# Reading the interface between a nanobody and a MarR regulator

The starting design is a nanobody modelled against a bacterial MarR family transcriptional regulator, where it sits across two strands, the loop between them and a neighboring helical patch. All structures and outcomes here are computed predictions, plausible but untested by experiment.

Target: MDDESTHEPTLEDFALAISLLVRRIRADAPPELREFSWTQKAVLTRLEKEGAMTSADLARAERIKPQSMSSAIASLVTMGLIERHAHPTDGRQMLIKLSAKGTKLRRTTREAKHAWLAQAITRLNKQEQALLFKAGALIARMVEDERD

Starting nanobody: QVQLVESGGGSVQAGGSLRLSCAASGNTSRLFLMGWFRQGPGKEREGVASIQLKTGSTYYTDSVKGRFTISQDNAKNTIYLQMNSLKPEDTAMYFCAGWEDSYDSDESSEFKKYWGRGTQVTVSS

Predicted structure:
Amino acid sequence: MDDESTHEPTLEDFALAISLLVRRIRADAPPELREFSWTQKAVLTRLEKEGAMTSADLARAERIKPQSMSSAIASLVTMGLIERHAHPTDGRQMLIKLSAKGTKLRRTTREAKHAWLAQAITRLNKQEQALLFKAGALIARMVEDERD
Amino acid sequence: QVQLVESGGGSVQAGGSLRLSCAASGNTSRLFLMGWFRQGPGKEREGVASIQLKTGSTYYTDSVKGRFTISQDNAKNTIYLQMNSLKPEDTAMYFCAGWEDSYDSDESSEFKKYWGRGTQVTVSS
């Protein structure tokens, strides 16, 4: 039987719990991502979120120097994770997009991160699960309101 | 799944202005780029301008830079082409186009492309 905490929950305790949860979820990211540079990860994430973009748009969006962006793109193309396509209305530009392999990598990464959380939730009783999902909805609302 | 409807075409004297609109409807959430093409008499269809819907970045063919401005209203899924200082050589059928990123499993990397029916712009001397 788990011992109940005797210490009153504080704002600090709550913030720490959220930080620990995020850290634990991130720990299950596939190990091959340790081989990617920060810039390469940023490119993959941005393309997944926003779709195809030019190299200039990527550099601007991530606030990364053009030379560093160019190197990251070249490396990701060599790995088969992204592709270049002619820009439909500016023939001097290339659109960068996730390849099928890149899309699969991003999907499996998300699934791996969520696998632990899904399992951890099943170990809670039904009342605890309901409370946790309601708390999640509140957190999402608080963050969404700030963005407006 | 996506439908594109143009409006705003017409006739104008050289030096005049027109504003084209293109409204997108249907499953538009995967569109990442929208733009305008034109086809003049006896000519091939050419790109005019486009806008990346998420970043607002704009792209223009050289012959219209400084005269045409593309913009968007994300709330209405609509793009606009403001055409100023029009010339007779701008006379063409103007088509709206939209692109979505495809995630199918057949390893095809092609963008899925949608076209409007076109709107005529005529610029007289």

Numbering is sequential along each chain, not an antibody scheme. In CDR1, F32 rests on target A52 and L95, while L33 joins framework F37 and CDR3's W99 around target P88. CDR2 supplies hydrogen bonds through S50, Q52, S57 and Y59. In CDR3, F111 covers the target's strands and D101 forms a salt bridge with target K97. Each step edits the working design, the best nanobody so far.

## Around target P88 and L95

Step 1, Y59->R/W99->N/E107->I, is predicted to destabilize the complex greatly. Y59 hydrogen-bonds to target T54 and D57, W99 lies against target P88, and E107 only grazes the target. Removing two aromatic rings may cost important packing, but the variant has no reliable pose, so its contacts are unknown.

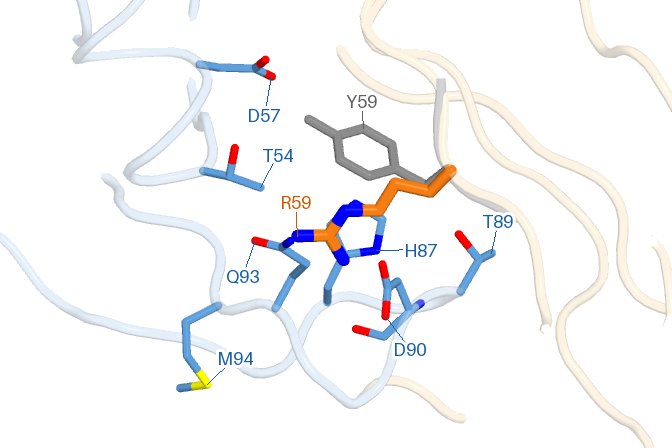
Y59->R is overlaid on the earlier pose near target T54, D57 and H87, with the old side chain gray, the new one orange and target residues blue. Here and below, any dashes link polar atoms that lie close in one sampled model; the text counts only contacts that most of the models share.

Step 2, F32->Y/L33->F/Q52->R/S102->D, gives a large predicted loss. Bigger side chains could crowd target A52, L95 and P88, and arginine may forfeit Q52's hydrogen bond to the target A52 backbone. Without a trustworthy placement, both ideas remain conjecture.

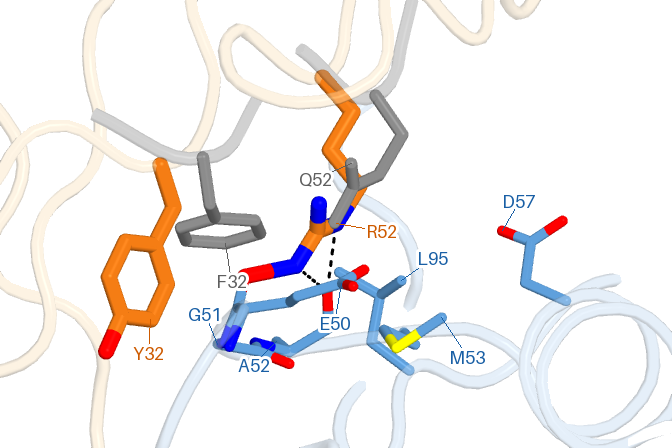
Q52->R and F32->Y are shown beside target E50, A52, M53 and L95.

With Y59->S/W99->M/F111->E, step 3 is predicted to destabilize the complex severely. F111 lies on target A52, H85, L95 and K97. Glutamate would bring a charge onto this partly nonpolar patch just as two other rings disappear, a plausible penalty, though the new arrangement is uncertain.

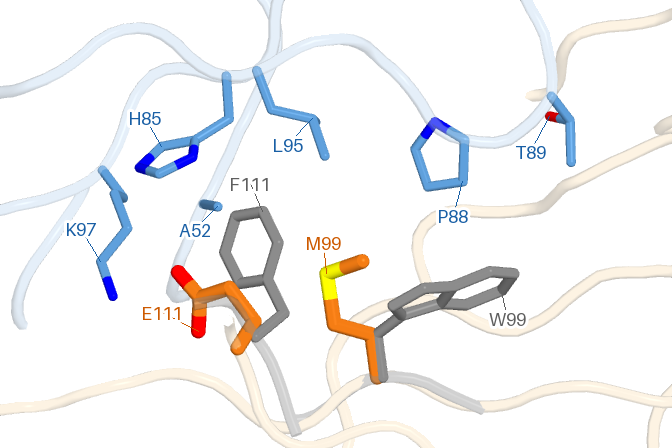
F111->E and W99->M are laid onto the earlier pose by target H85, P88, L95 and K97.

Step 4 tries L33->I/Y59->E/D101->F/F111->Y, and the predicted loss is large. Phenylalanine cannot keep D101's salt bridge to target K97, and E59 could repel target D57. No dependable pose emerges to confirm either inference.

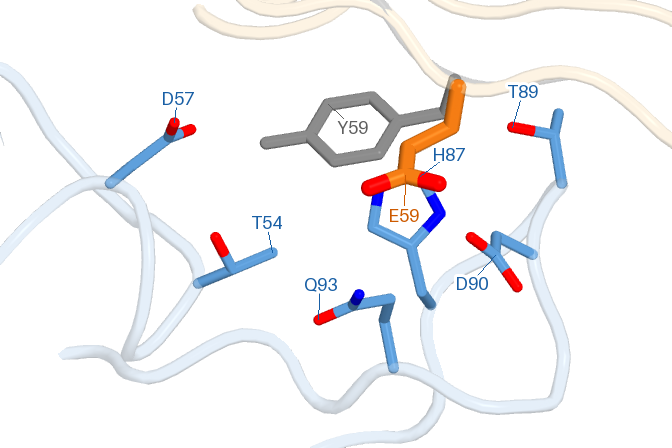
Y59->E is superimposed on the earlier pose near target T54, D57 and D90.

In step 5, F32->P/L33->V/S102->A brings a steep predicted loss. The smaller CDR1 residues may fall short of target A52, L95 and P88, and proline could distort the loop. The variant cannot be placed with confidence, and the starting sequence remains the working design.

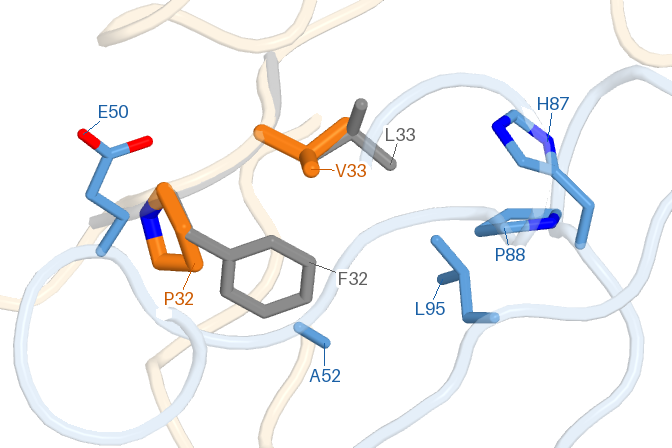
F32->P and L33->V appear on the earlier pose with target A52, P88 and L95.

## CDR3 and the target's strands

Step 6, S102->V/E107->T/E110->P/F111->W, is predicted to stabilize the complex. W111 keeps the phenylalanine's partners and also reaches target P88. Whereas E110 makes no lasting contact, P110 leans on target H85 and forms a backbone hydrogen bond with target K97. V102 still only brushes the target, and T107 has no steady partner.

Elsewhere, L33 gains target H87 and R30 bonds to the target E48 backbone. Y59 trades target T54 and D57 for T89, and F37 leaves target P88. A broader ring and a stiffer loop may explain the gain, although no edit is isolated. All four carry forward.

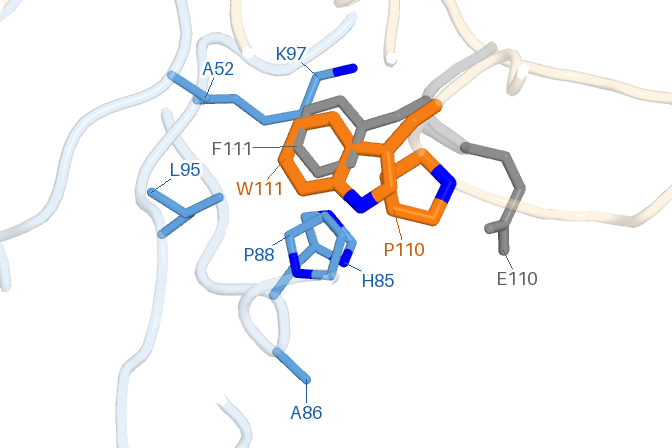
F111->W and E110->P are shown with target H85, P88, L95 and K97.

Step 7, Y59->L/Y103->N/P110->R, yields a predicted loss. R110 retains proline's contacts and adds a salt bridge to target E83, but sits near the like charge of target K97. N103 gives up tyrosine's hydrogen bond to target E83 and its packing against K97, while L59 meets target H87 and Q93 instead of T89 and D90. The new salt bridge apparently cannot offset the rest.

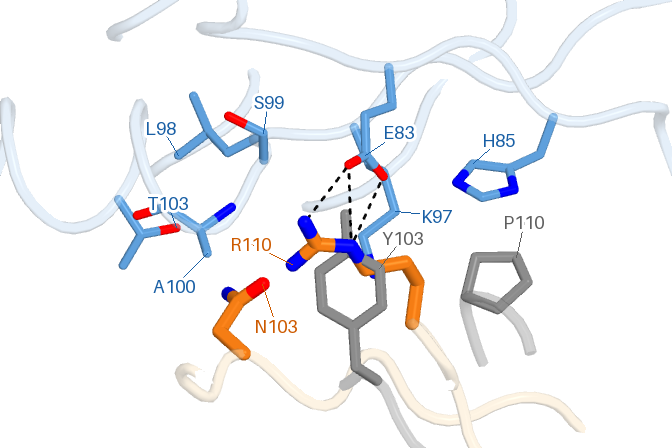
P110->R and Y103->N are drawn near target E83, H85 and K97.

## Polar contacts at target D57, T89 and K97

For step 8, L33->I/S50->Q/S57->A/Y59->F, the result is a large predicted loss. I33 and Q50 keep their predecessors' partners. However, A57 lacks the hydroxyl that bonds to target D57, and F59 no longer holds target T89 or D90. F32 also loses target A52, and T55 loses target D57. Even removing hydroxyls may loosen a whole edge of an interface.

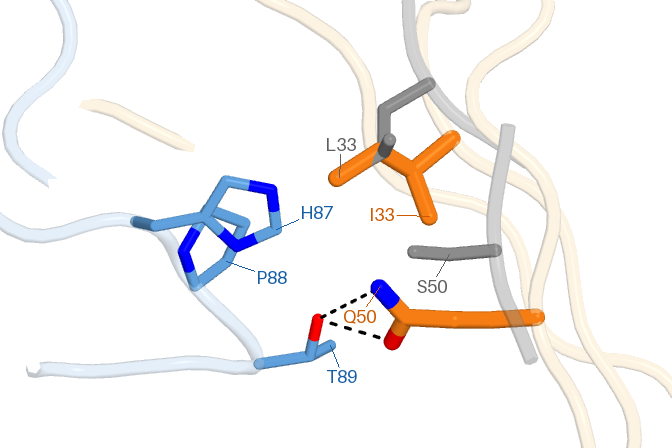
L33->I and S50->Q are shown beside target H87, P88 and T89.

Step 9, S50->I/S57->L/D101->N, is predicted to destabilize the complex strongly. Hydrocarbon side chains cannot replace the serines' hydrogen bonds to target T89 and D57, and neutral asparagine cannot form a salt bridge with target K97. These are likely costs, though the pose is unresolved.

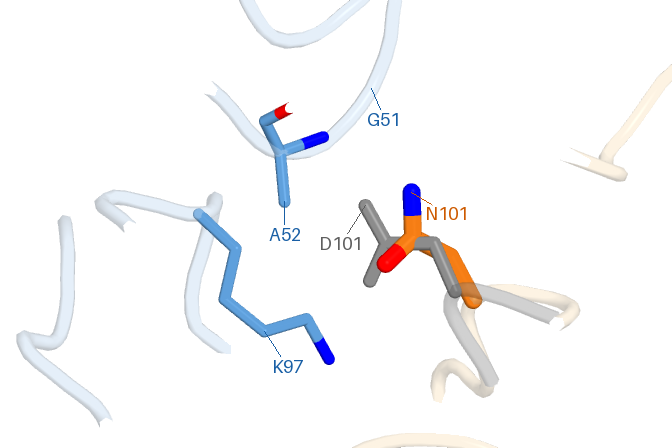
D101->N is drawn with target G51, A52 and K97.

Step 10 makes Q52->Y/D101->S/Y103->N/P110->K, at a heavy predicted loss. In the working design, Q52 and D101 both bond to the target A52 backbone. The edits endanger those bonds and, near target K97, remove a negative charge while adding a positive one. Repulsion is possible, but no convincing pose shows it.

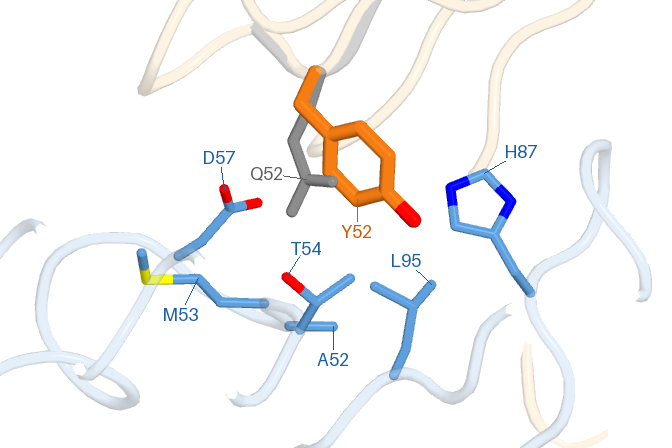
Q52->Y is overlaid on the earlier pose near target A52, M53 and D57.

In step 11, F32->M/Y59->K/D101->M/P110->F is predicted to destabilize the complex sharply. It removes the salt bridge to target K97 along with the rings lying against target L95 and D90. With the placement uncertain, their shares of the loss cannot be separated.

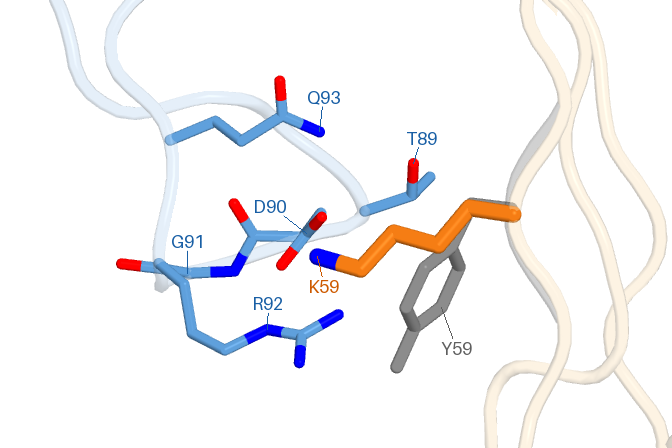
Y59->K is laid onto the earlier pose beside target T89, D90 and R92.

## CDR2 and the patch around target M53

Step 12, T55->I/W99->F/D106->E, produces a predicted gain. T55 touches only target D57, whereas I55 extends to target E50 and M53. Its larger nonpolar side chain plausibly suits methionine and the carbon stems of the acidic residues. F99 keeps a ring on target P88 while releasing T89, and position 106 still has no steady contact.

Nearby, F32 adds target G51 and Q52 bonds to the target E50 backbone. Y59 returns to target T54 from T89 and D90, and R30 loses its bond to target E48. All three edits enter the working design and share the credit.

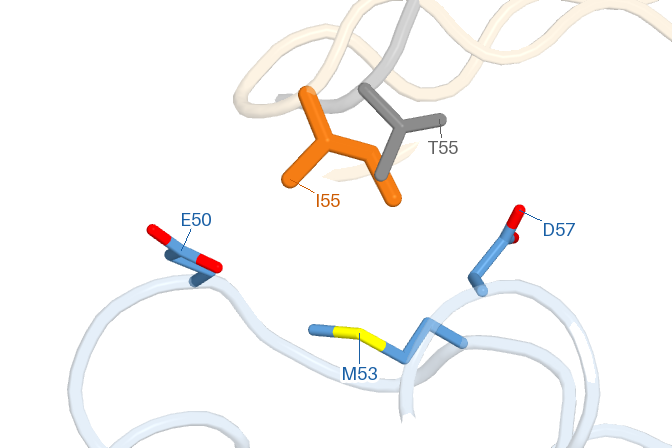
T55->I is shown with target E50, M53 and D57.

Step 13, I55->V/S57->G/Y59->R, is predicted to destabilize the complex. The shorter V55 misses target E50. Neither G57 nor R59 hydrogen-bonds to target D57, and R59 retains only target H87. Q52 picks up target M53, but the contacts it and F32 gain in step 12 vanish. Together, these changes suggest a looser fit along CDR2.

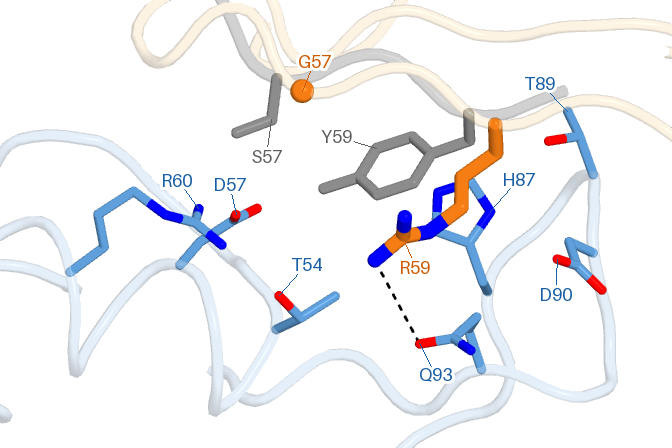
Y59->R and S57->G are drawn near target T54, D57, R60 and H87.

## From target H85 to K97

Step 14, L33->V/S57->E/F99->D/P110->F, results in a large predicted loss. Aspartate replaces the ring against target P88, and E57 would face the like charge of target D57. Both look like chemical mismatches, although the variant finds no credible pose.

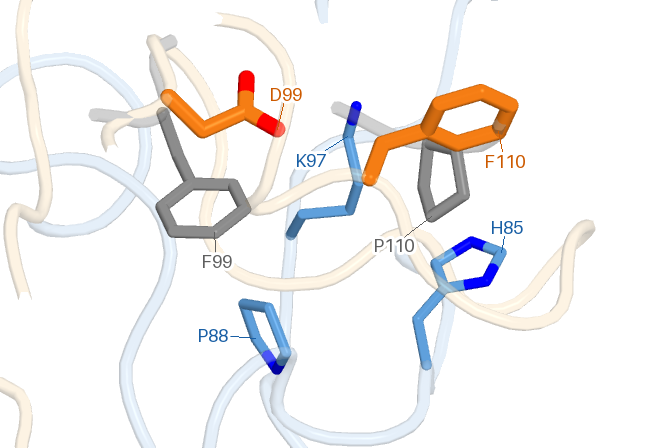
P110->F and F99->D are superimposed on the earlier pose by target H85, P88 and K97.

With S50->I/Y59->M/D101->E, step 15 gives a predicted loss. I50 touches target H87 and T89 without serine's hydrogen bond, and M59 loses target T54 and D57. E101 still bonds to the target A52 backbone but drops the salt bridge, suggesting that reach matters as well as charge. The backbone bond to target K97 also passes from P110 to V102.

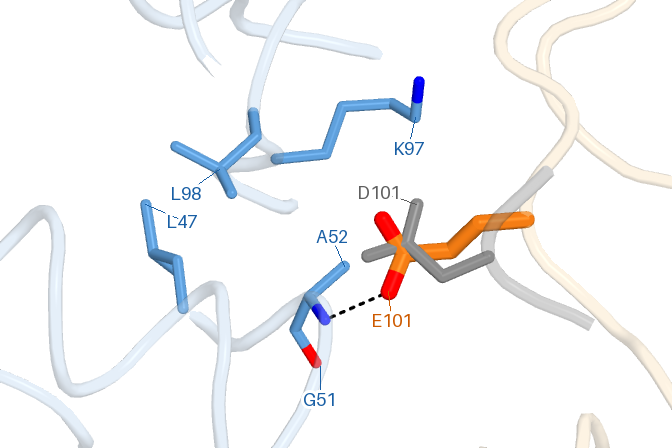
D101->E is shown beside target G51, A52 and K97.

## The whole interface

The best design comes from step 12. It carries T55->I/W99->F/S102->V/D106->E/E107->T/E110->P/F111->W, a large predicted gain over the start, and its interface is modelled with confidence.

Final nanobody: QVQLVESGGGSVQAGGSLRLSCAASGNTSRLFLMGWFRQGPGKEREGVASIQLKIGSTYYTDSVKGRFTISQDNAKNTIYLQMNSLKPEDTAMYFCAGFEDVYDSETSSPWKKYWGRGTQVTVSS

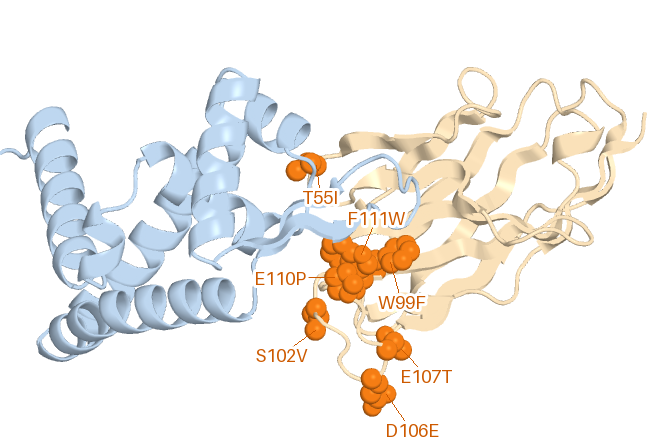
The final complex has the target in pale blue and the binder in pale orange, with side chains that differ from the start as orange spheres.

The predictions favor a nonpolar center on the binder: F32 and W111 over target A52 and L95, with L33 and an aromatic residue at 99 against target P88. On its flanks they favor proline at 110 beside target H85, and isoleucine at 55 reaching target E50 and M53.

They also favor closely fitted polar groups: S50 for target T89, Q52 for the target backbone, S57 and Y59 for target D57, and aspartate at 101 for target K97. Framework D62, never edited, pairs with target R92.

Every step that replaces Y59, S57 or D101 is a predicted loss, though always alongside other edits, so preferences at single positions remain inferences. With that caution, the predictions argue against putting acids into the nonpolar center or opposite target D57, adding positive charge beside target K97, and trading hydrogen-bonding side chains for hydrophobic bulk.